# Editing a minibinder against TdcF

The target was the bacterial protein TdcF.

Target sequence: MVFISGQLPINPATGEMPEGVSAQTEQSLKNLEAILNEAGCTFDNVVKSTCYLADMSYFGEMNAVYGKYFKGDYPARAAFAVKELPKKALVEIEMIAAK

Starting minibinder: MRYVVEIFLKSGRTLTAEFDQQPDGTTDVKMYDDAEPDELISVGIIEAPNVNKKIAAATAIHVFDKAGIPESEVEGHTVTRYDDHQ

The two are predicted to dock like this:
């Protein structure tokens, strides 16, 4: 089992956070992909994900980007609104993968 | 089916998370401090089958931690299951 803590949508090379839910979701998923790959996994190995949103109204935009990273059945997923994420992020995503 | 998780903090505060399973197989979640039940700390949805007492408790503790109430402040919890009659 590989446990990946929540990934803020911060570009690890620049320290910058893109603007908007869609761009932030993309950045968080790219960060997750890098960690998955380093552990010898891909998104196909993900068995659970949890998406934290600044507001549940952002779910649709997040979901549209999120869906691009999975080729088959989606893993178990939960989504929660949290009033203030670190760095005032709009999205933070955590995952559990199994080899 | 509905689960209610009550979390007792070392400070004496009590937090509640309500898990309400829907006909479409998802579960709606509402989370609050018992002293301010109308001011929700979190709301969410679980898109997974077979939410049970252990999953409800673990989820509640983890999400409250994410919302700023550390798991280290938890003294204990209870989980109560309620069946809905149709």
């Amino acid at each position: 089992m590989v446990f990946i803590s929540g990934q803020l949508p911060i570009n690890p090379a620049t320290g910058e956070m893109p603007e908007g839910v869609s761009a932030q979701t993309e950045q968080s998923l790219k960060n997750l992909e890098a960690i998955l790959n380093e552990a010898g996994c891909t998104f196909d190995n993900v068995v659970k994900s949890t998406c934290y949103l600044a507001d549940m109204s952002y779910f649709g935009e997040m979901n549209a980007v999120y869906g691009k990273y999975f080729k088959g059945d989606y893993p178990a997923r939960a989504a929660f609104a949290v009033k203030e994420l670190p760095k005032k992020a709009l999205v933070e995503i955590e995952m559990i993968a199994a080899k | 089916m509905r689960y209610v998780v009550e979390i007792f903090l070392k400070s004496g505060r009590t937090l509640t998370a309500e898990f309400d399973q829907q006909p479409d197989g998802t579960t709606d979640v509402k989370m609050y401090d018992d002293a301010e039940p109308d001011e929700l700390i979190s709301v969410g949805i679980i898109e997974a089958p077979n939410v049970n007492k252990k999953i409800a408790a673990a989820t509640a503790i983890h999400v409250f931690d994410k919302a700023g109430i550390p798991e280290s402040e938890v003294e204990g919890h209870t989980v109560t299951r309620y069946d809905d009659h149709q």

Every structure and effect on binding described here is a structure prediction model's plausible guess, and none was measured.

## P49K and A56T

The mutant with P49K and A56T ranked about level with the starting design, which remained the incumbent. Neither binder position, 49 in a loop or 56 in the helix, had a steady target contact before or after. Binder A48 lost its contact with target A76, apparently at little cost.

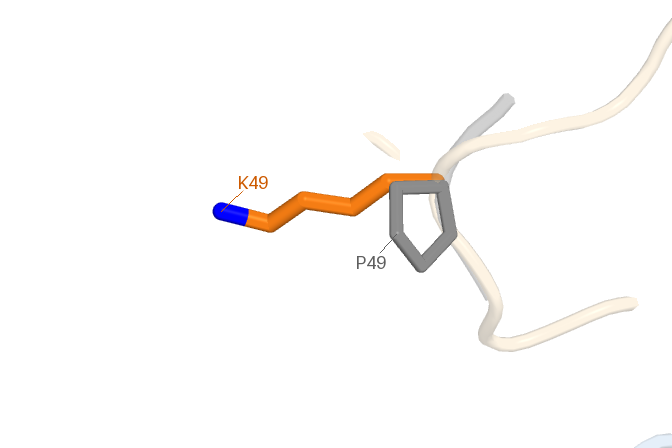
Binder edit P49K, with no target residue near enough to draw; close-ups show old side chains in gray, new ones in orange and target residues in blue. Only one of the repeated predictions is pictured each time, with dashes for its possible hydrogen bonds; a bond that most other predictions lack is treated as absent in the text.

## E39N, I45A and E47R

Together, E39N, I45A and E47R ranked lower. Positions 45 and 47, on the binder's fourth strand, kept their backbone hydrogen bonds to target A79 and R77, and N39 gained a hydrogen bond to target K83. However, E47's salt bridge and packing with target R77 disappeared. Putting a positive charge beside another may have outweighed the new bond.

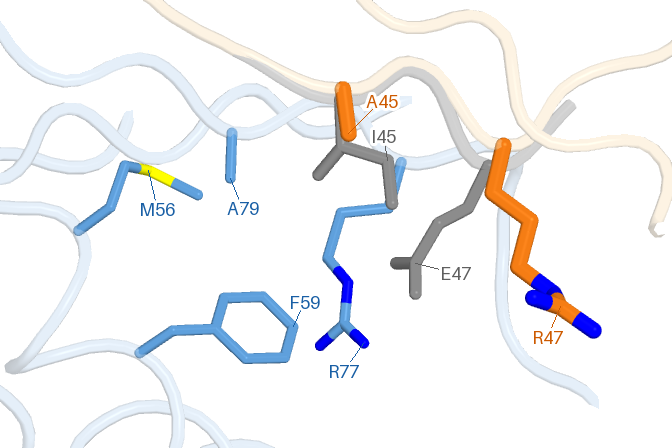
I45A and E47R beside target M56, F59, R77 and A79.

## M31F, L40D and V43T

By the model, M31F, L40D and V43T made the design less likely to bind. F31 rested against target F80 as methionine had, T43 kept the backbone bond to target A81, and loop position 40 still had no steady partner. The contacts did not explain the drop.

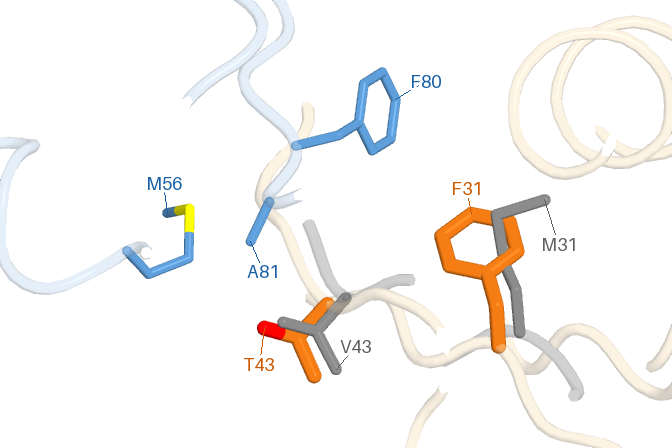
V43T and M31F with target M56, F80 and A81.

## V29I, E47S and H62K

The V29I, E47S and H62K mutant was inferior by the score. I29 still touched target F80, but the short, neutral S47 held target R77 only through the backbone. In the helix, K62 traded histidine's hydrogen bonds to target Y52 and E94, and its packing against E94, for a salt bridge to E94. Either change could have been costly.

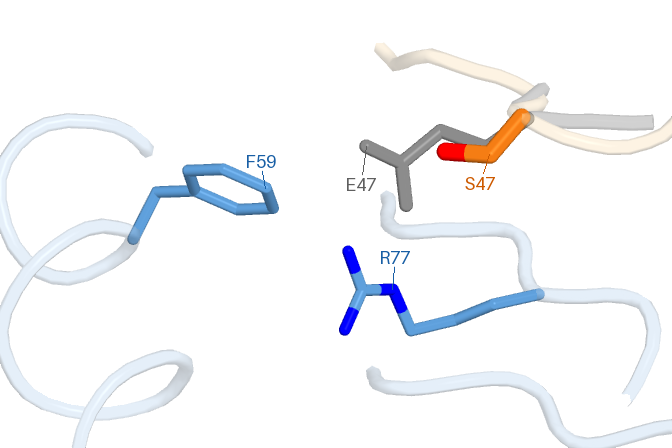
E47S near target F59 and R77.

## V29F, T59V and V63L

With V29F, T59V and V63L, the design ranked far lower, and the model could not place it confidently. All three original side chains, one from the binder's third strand and two from its helix, had surrounded target F80. The larger phenylalanine and leucine may have crowded the space that ring needed.

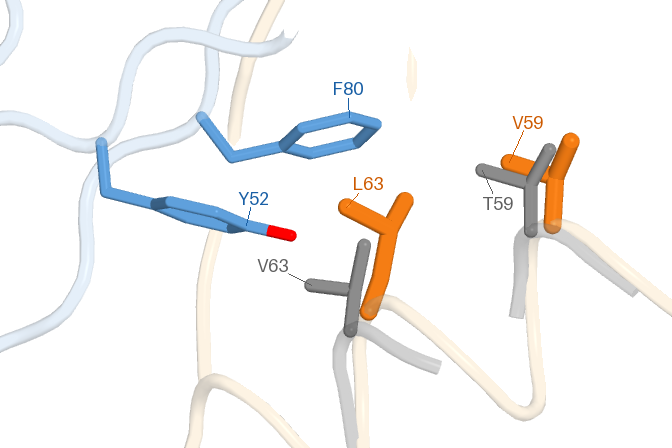
V63L and T59V, laid onto the incumbent's pose, with target Y52 and F80.

## E47D and K66W

Pairing E47D with K66W lowered the ranking. D47 kept the negative charge but, one carbon shorter, lost the salt bridge and packing with target R77. In the helix, W66 lay against target Y52 and E92 without lysine's salt bridge to E92. Aromatic bulk seemed a poor exchange for these charge pairs.

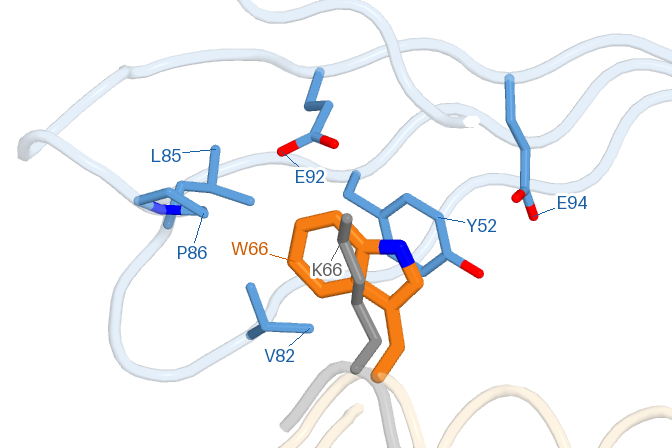
K66W among target Y52, V82, L85 and E92.

## E6R, S42Q and I45F

E6R, S42Q and I45F left the design far less likely to bind, by the model, with no reliable placement. Binder E6 had made no steady contact, whereas S42 and I45 had hydrogen-bonded to the backbone of target A81 and A79. Larger side chains there might have pushed the paired strands apart.

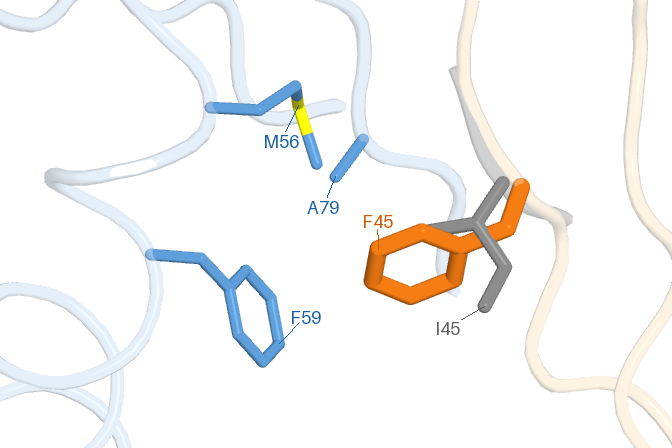
I45F beside target M56, F59 and A79.

## S42T and K66M

The mutant carrying S42T and K66M was far inferior by the score. T42 lost serine's hydrogen bond and only grazed target F80, A81 and V82, suggesting little room for even an added methyl group. M66 still leaned on target Y52 but could not form the salt bridge to E92. Binder M31 also came away from target F80.

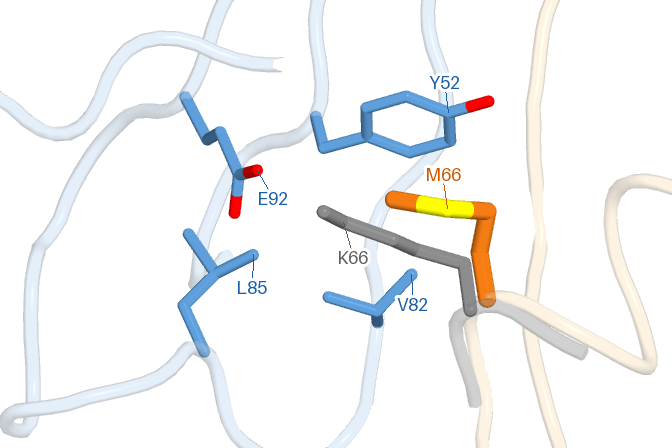
K66M with target Y52, V82, L85 and E92.

## V43T, P49K and A58N

V43T, P49K and A58N left the ranking essentially unchanged, and the incumbent stayed. T43 preserved the backbone bond to target A81, while positions 49 and 58 had no steady contacts. Since threonine was tolerated here, M31F or L40D became the likelier cause of the earlier drop involving V43T.

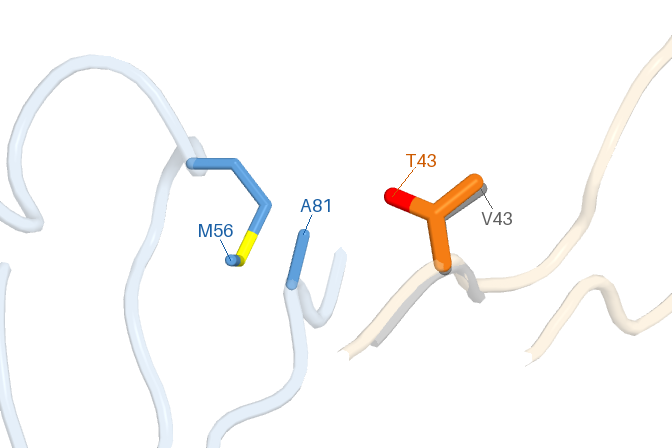
V43T next to target M56 and A81.

## S42W, I46E and A67V

The combination of S42W, I46E and A67V ranked far lower and yielded no trustworthy complex. Tryptophan replaced the small serine bonded to target A81, and glutamate put a charge where I46 had packed against target A78. Either could have disrupted the interface. Binder A67 had only brushed target V82.

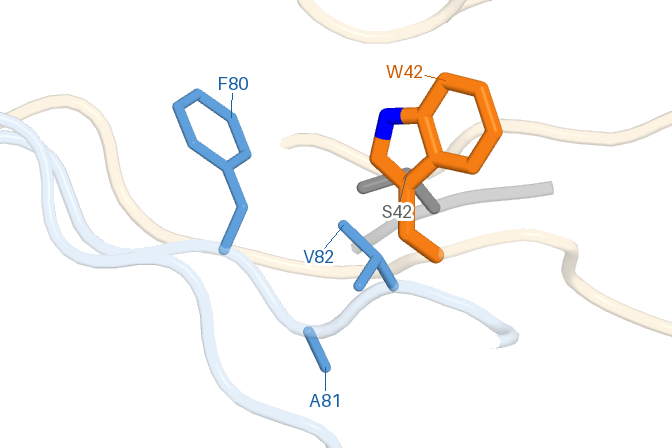
S42W with target F80, A81 and V82.

## E39Q, V43K and I45P

By the score, E39Q, V43K and I45P were far inferior, and the binder's placement became uncertain. E39 had lacked a steady partner, but V43 and I45 had paired backbone to backbone with target A81 and A79. Proline has no amide hydrogen and fits strands poorly, making I45P the leading suspect.

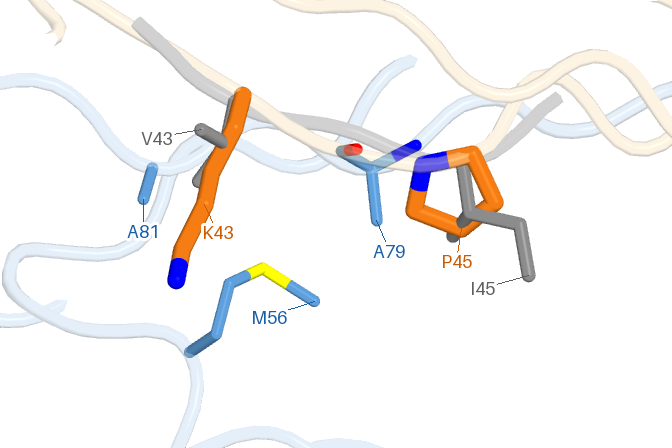
V43K and I45P alongside target M56, A79 and A81.

## H62R and A67N

The helix edits H62R and A67N ranked higher, and this mutant became the incumbent. Where alanine had scarcely reached target V82, N67 packed against it and hydrogen-bonded to the backbone of target A81 and K83. Asparagine's amide can both donate and accept hydrogen bonds, which suits exposed backbone.

R62 exchanged histidine's contacts with target Y52 and E94 for a salt bridge to E94, and binder I46 gained packing against target F80. The two edits came together, so neither could take sole credit.

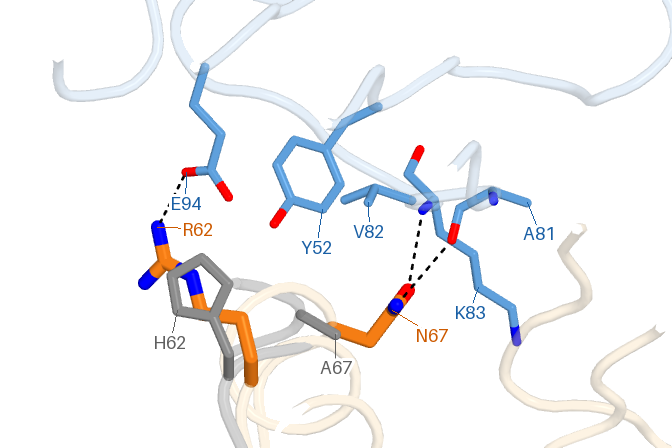
H62R and A67N with target Y52, A81, V82, K83 and E94.

## Q21V, V43R and T78R

Adding Q21V, V43R and T78R made the design more likely to bind, by the model, and all three were carried forward. R43 kept the backbone bond to target A81, and its long side chain reached target M56. Binder K66 also picked up target V82. The added packing was a plausible cause, though positions 21 and 78, without steady contacts, could have helped indirectly.

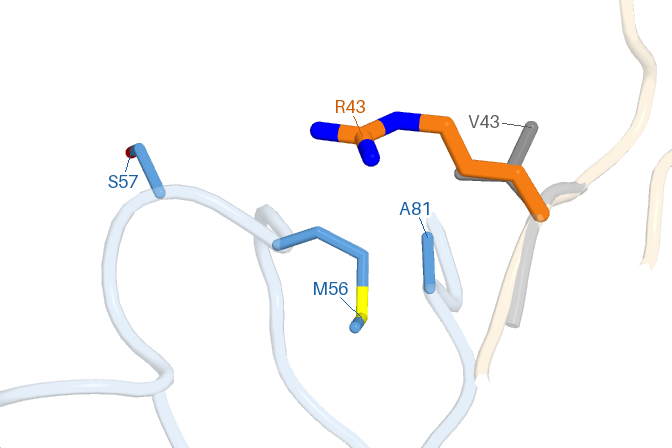
V43R near target M56, S57 and A81.

## Q22K, R43N and E75K

Q22K, R43N and E75K proved superior by the score and joined the incumbent. N43 retained both the packing against target M56 and the backbone bond to A81, so neither required a positive charge. Positions 22 and 75 made no steady contact. Binder L40 gained a backbone hydrogen bond to target K83, perhaps securing that end of the strand pairing.

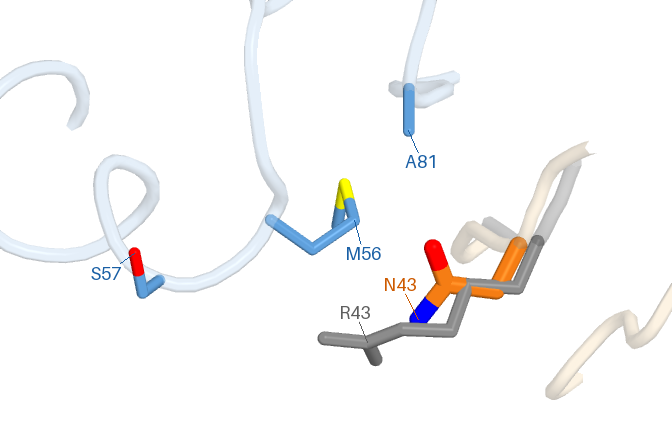
R43N near target M56, S57 and A81.

## S42E, N43R and I45M

The S42E, N43R and I45M mutant ranked far below the incumbent, with no dependable binding pose. Arginine had already been accommodated at 43, so suspicion fell on the other edits. Glutamate probably disturbed the close approach of position 42 to target A81, while methionine may have unsettled the pairing with target A79.

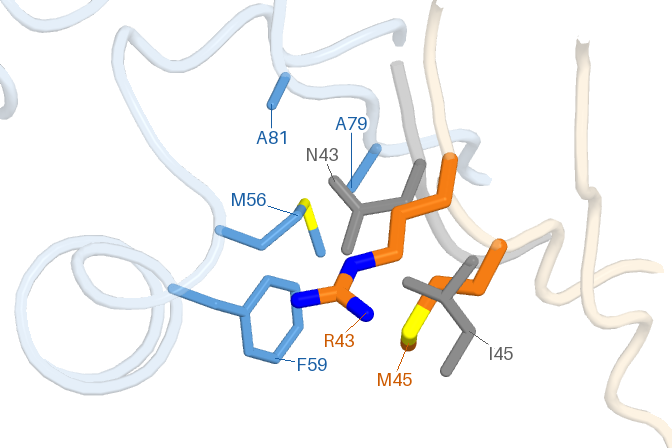
I45M and N43R beside target M56, F59, A79 and A81.

## V29L, I41L and E47I

The model judged the design with V29L, I41L and E47I far less likely to bind. L29 still met target F80, and binder I46 regained contact with target A78. But L41 lost the backbone hydrogen bond to target K83, and I47 lay against target R77 without a salt bridge. Hydrophobic contact apparently did not make up for these polar links.

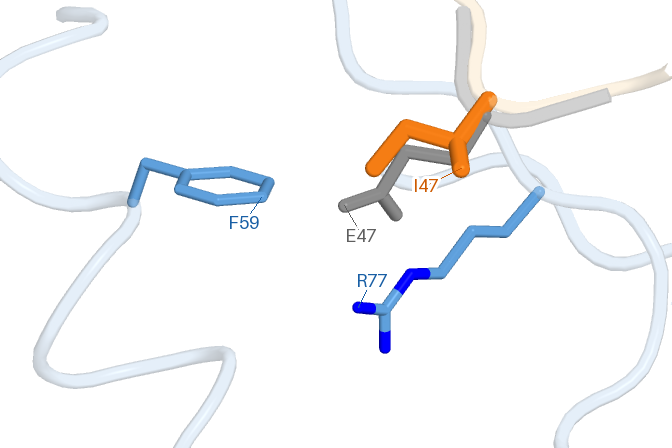
E47I with target F59 and R77.

## I41V, S42D and I46V

I41V, S42D and I46V sent the ranking far lower, and no convincing pose emerged. The original residues had engaged target K83, A81 and F80, respectively. Trimming two isoleucines may have contributed, but aspartate looked more disruptive, since it is charged and cannot donate a hydrogen bond as serine does.

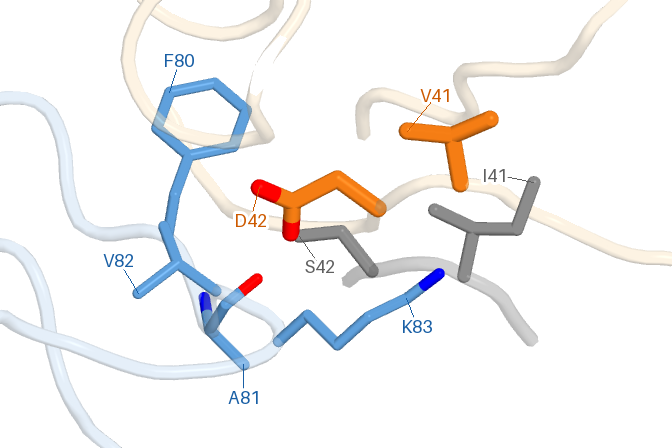
S42D and I41V by target F80, A81, V82 and K83.

## I46V, E47D and V63M

The mutant with I46V, E47D and V63M was far inferior by the score. The edited sites offered little explanation: V46 still touched target F80, D47 kept the salt bridge to target R77 this time, and M63 reached target Y52 as well as F80. Elsewhere, binder L40 lost its bond to target K83 and binder N67 its packing against target V82. The longer methionine may have shifted the fit.

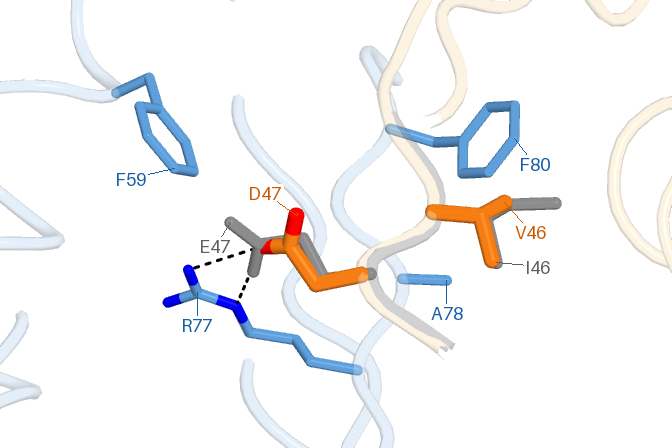
E47D and I46V with target F59, R77, A78 and F80.

## N43V, R62H and N67S

N43V, R62H and N67S together ranked far lower. V43 lost contact with target M56, H62 returned to hydrogen bonds with target Y52 and E94 in place of the salt bridge, and the shorter S67 lost the bonds to target A81 and K83. Binder L40 and I46 also let go of target K83 and F80. This suggested that the contacts gained earlier mattered as a group.

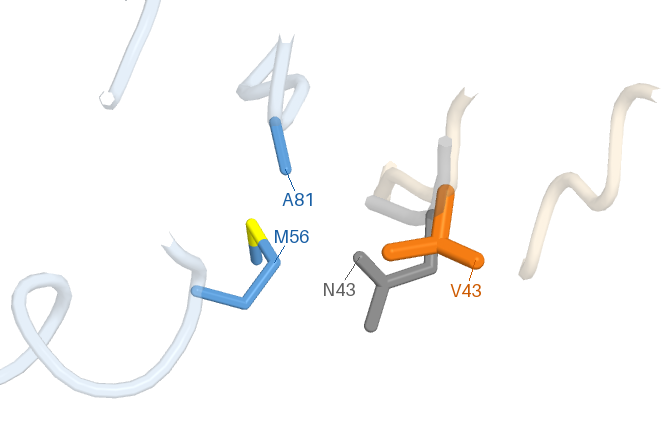
N43V beside target M56 and A81.

## The final design and what TdcF wants

The best design carried Q21V, Q22K, V43N, H62R, A67N, E75K and T78R. It ranked far higher than the start, and its interface was predicted with confidence.

Final sequence: MRYVVEIFLKSGRTLTAEFDVKPDGTTDVKMYDDAEPDELISNGIIEAPNVNKKIAAATAIRVFDKNGIPESEVKGHRVTRYDDHQ

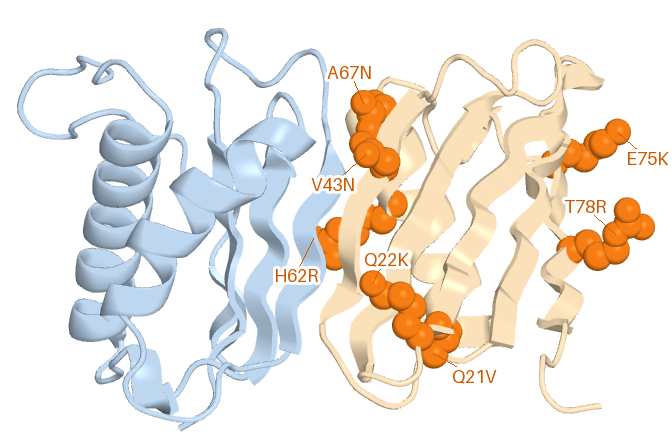
The final complex, with the target in pale blue, the binder in pale orange and side chains that differ from the start as orange spheres.

The predictions favored a binder strand paired along the target's own, with backbone bonds from binder positions 43, 45 and 47 to target A81, A79 and R77, and from 40 and 41 to target K83. On that strand, they favored a small hydrogen-bonding serine at 42, isoleucine at 45, and a residue at 43 that reached target M56, such as asparagine or arginine.

Around target F80, they favored the moderately sized, mostly hydrophobic binder residues V29, M31, I46, T59 and V63. Complementary charges flanked this patch, with binder E47, R62 and K66 meeting target R77, E94 and E92, while the amide of binder N67 bonded to the target's backbone.

The changes to avoid were inferred from mutants with several edits each. Every mutant that replaced binder S42 ranked far lower, and every one that replaced I45, E47 or K66 lost ground. The predictions also went against proline in the pairing strand and added bulk around target F80.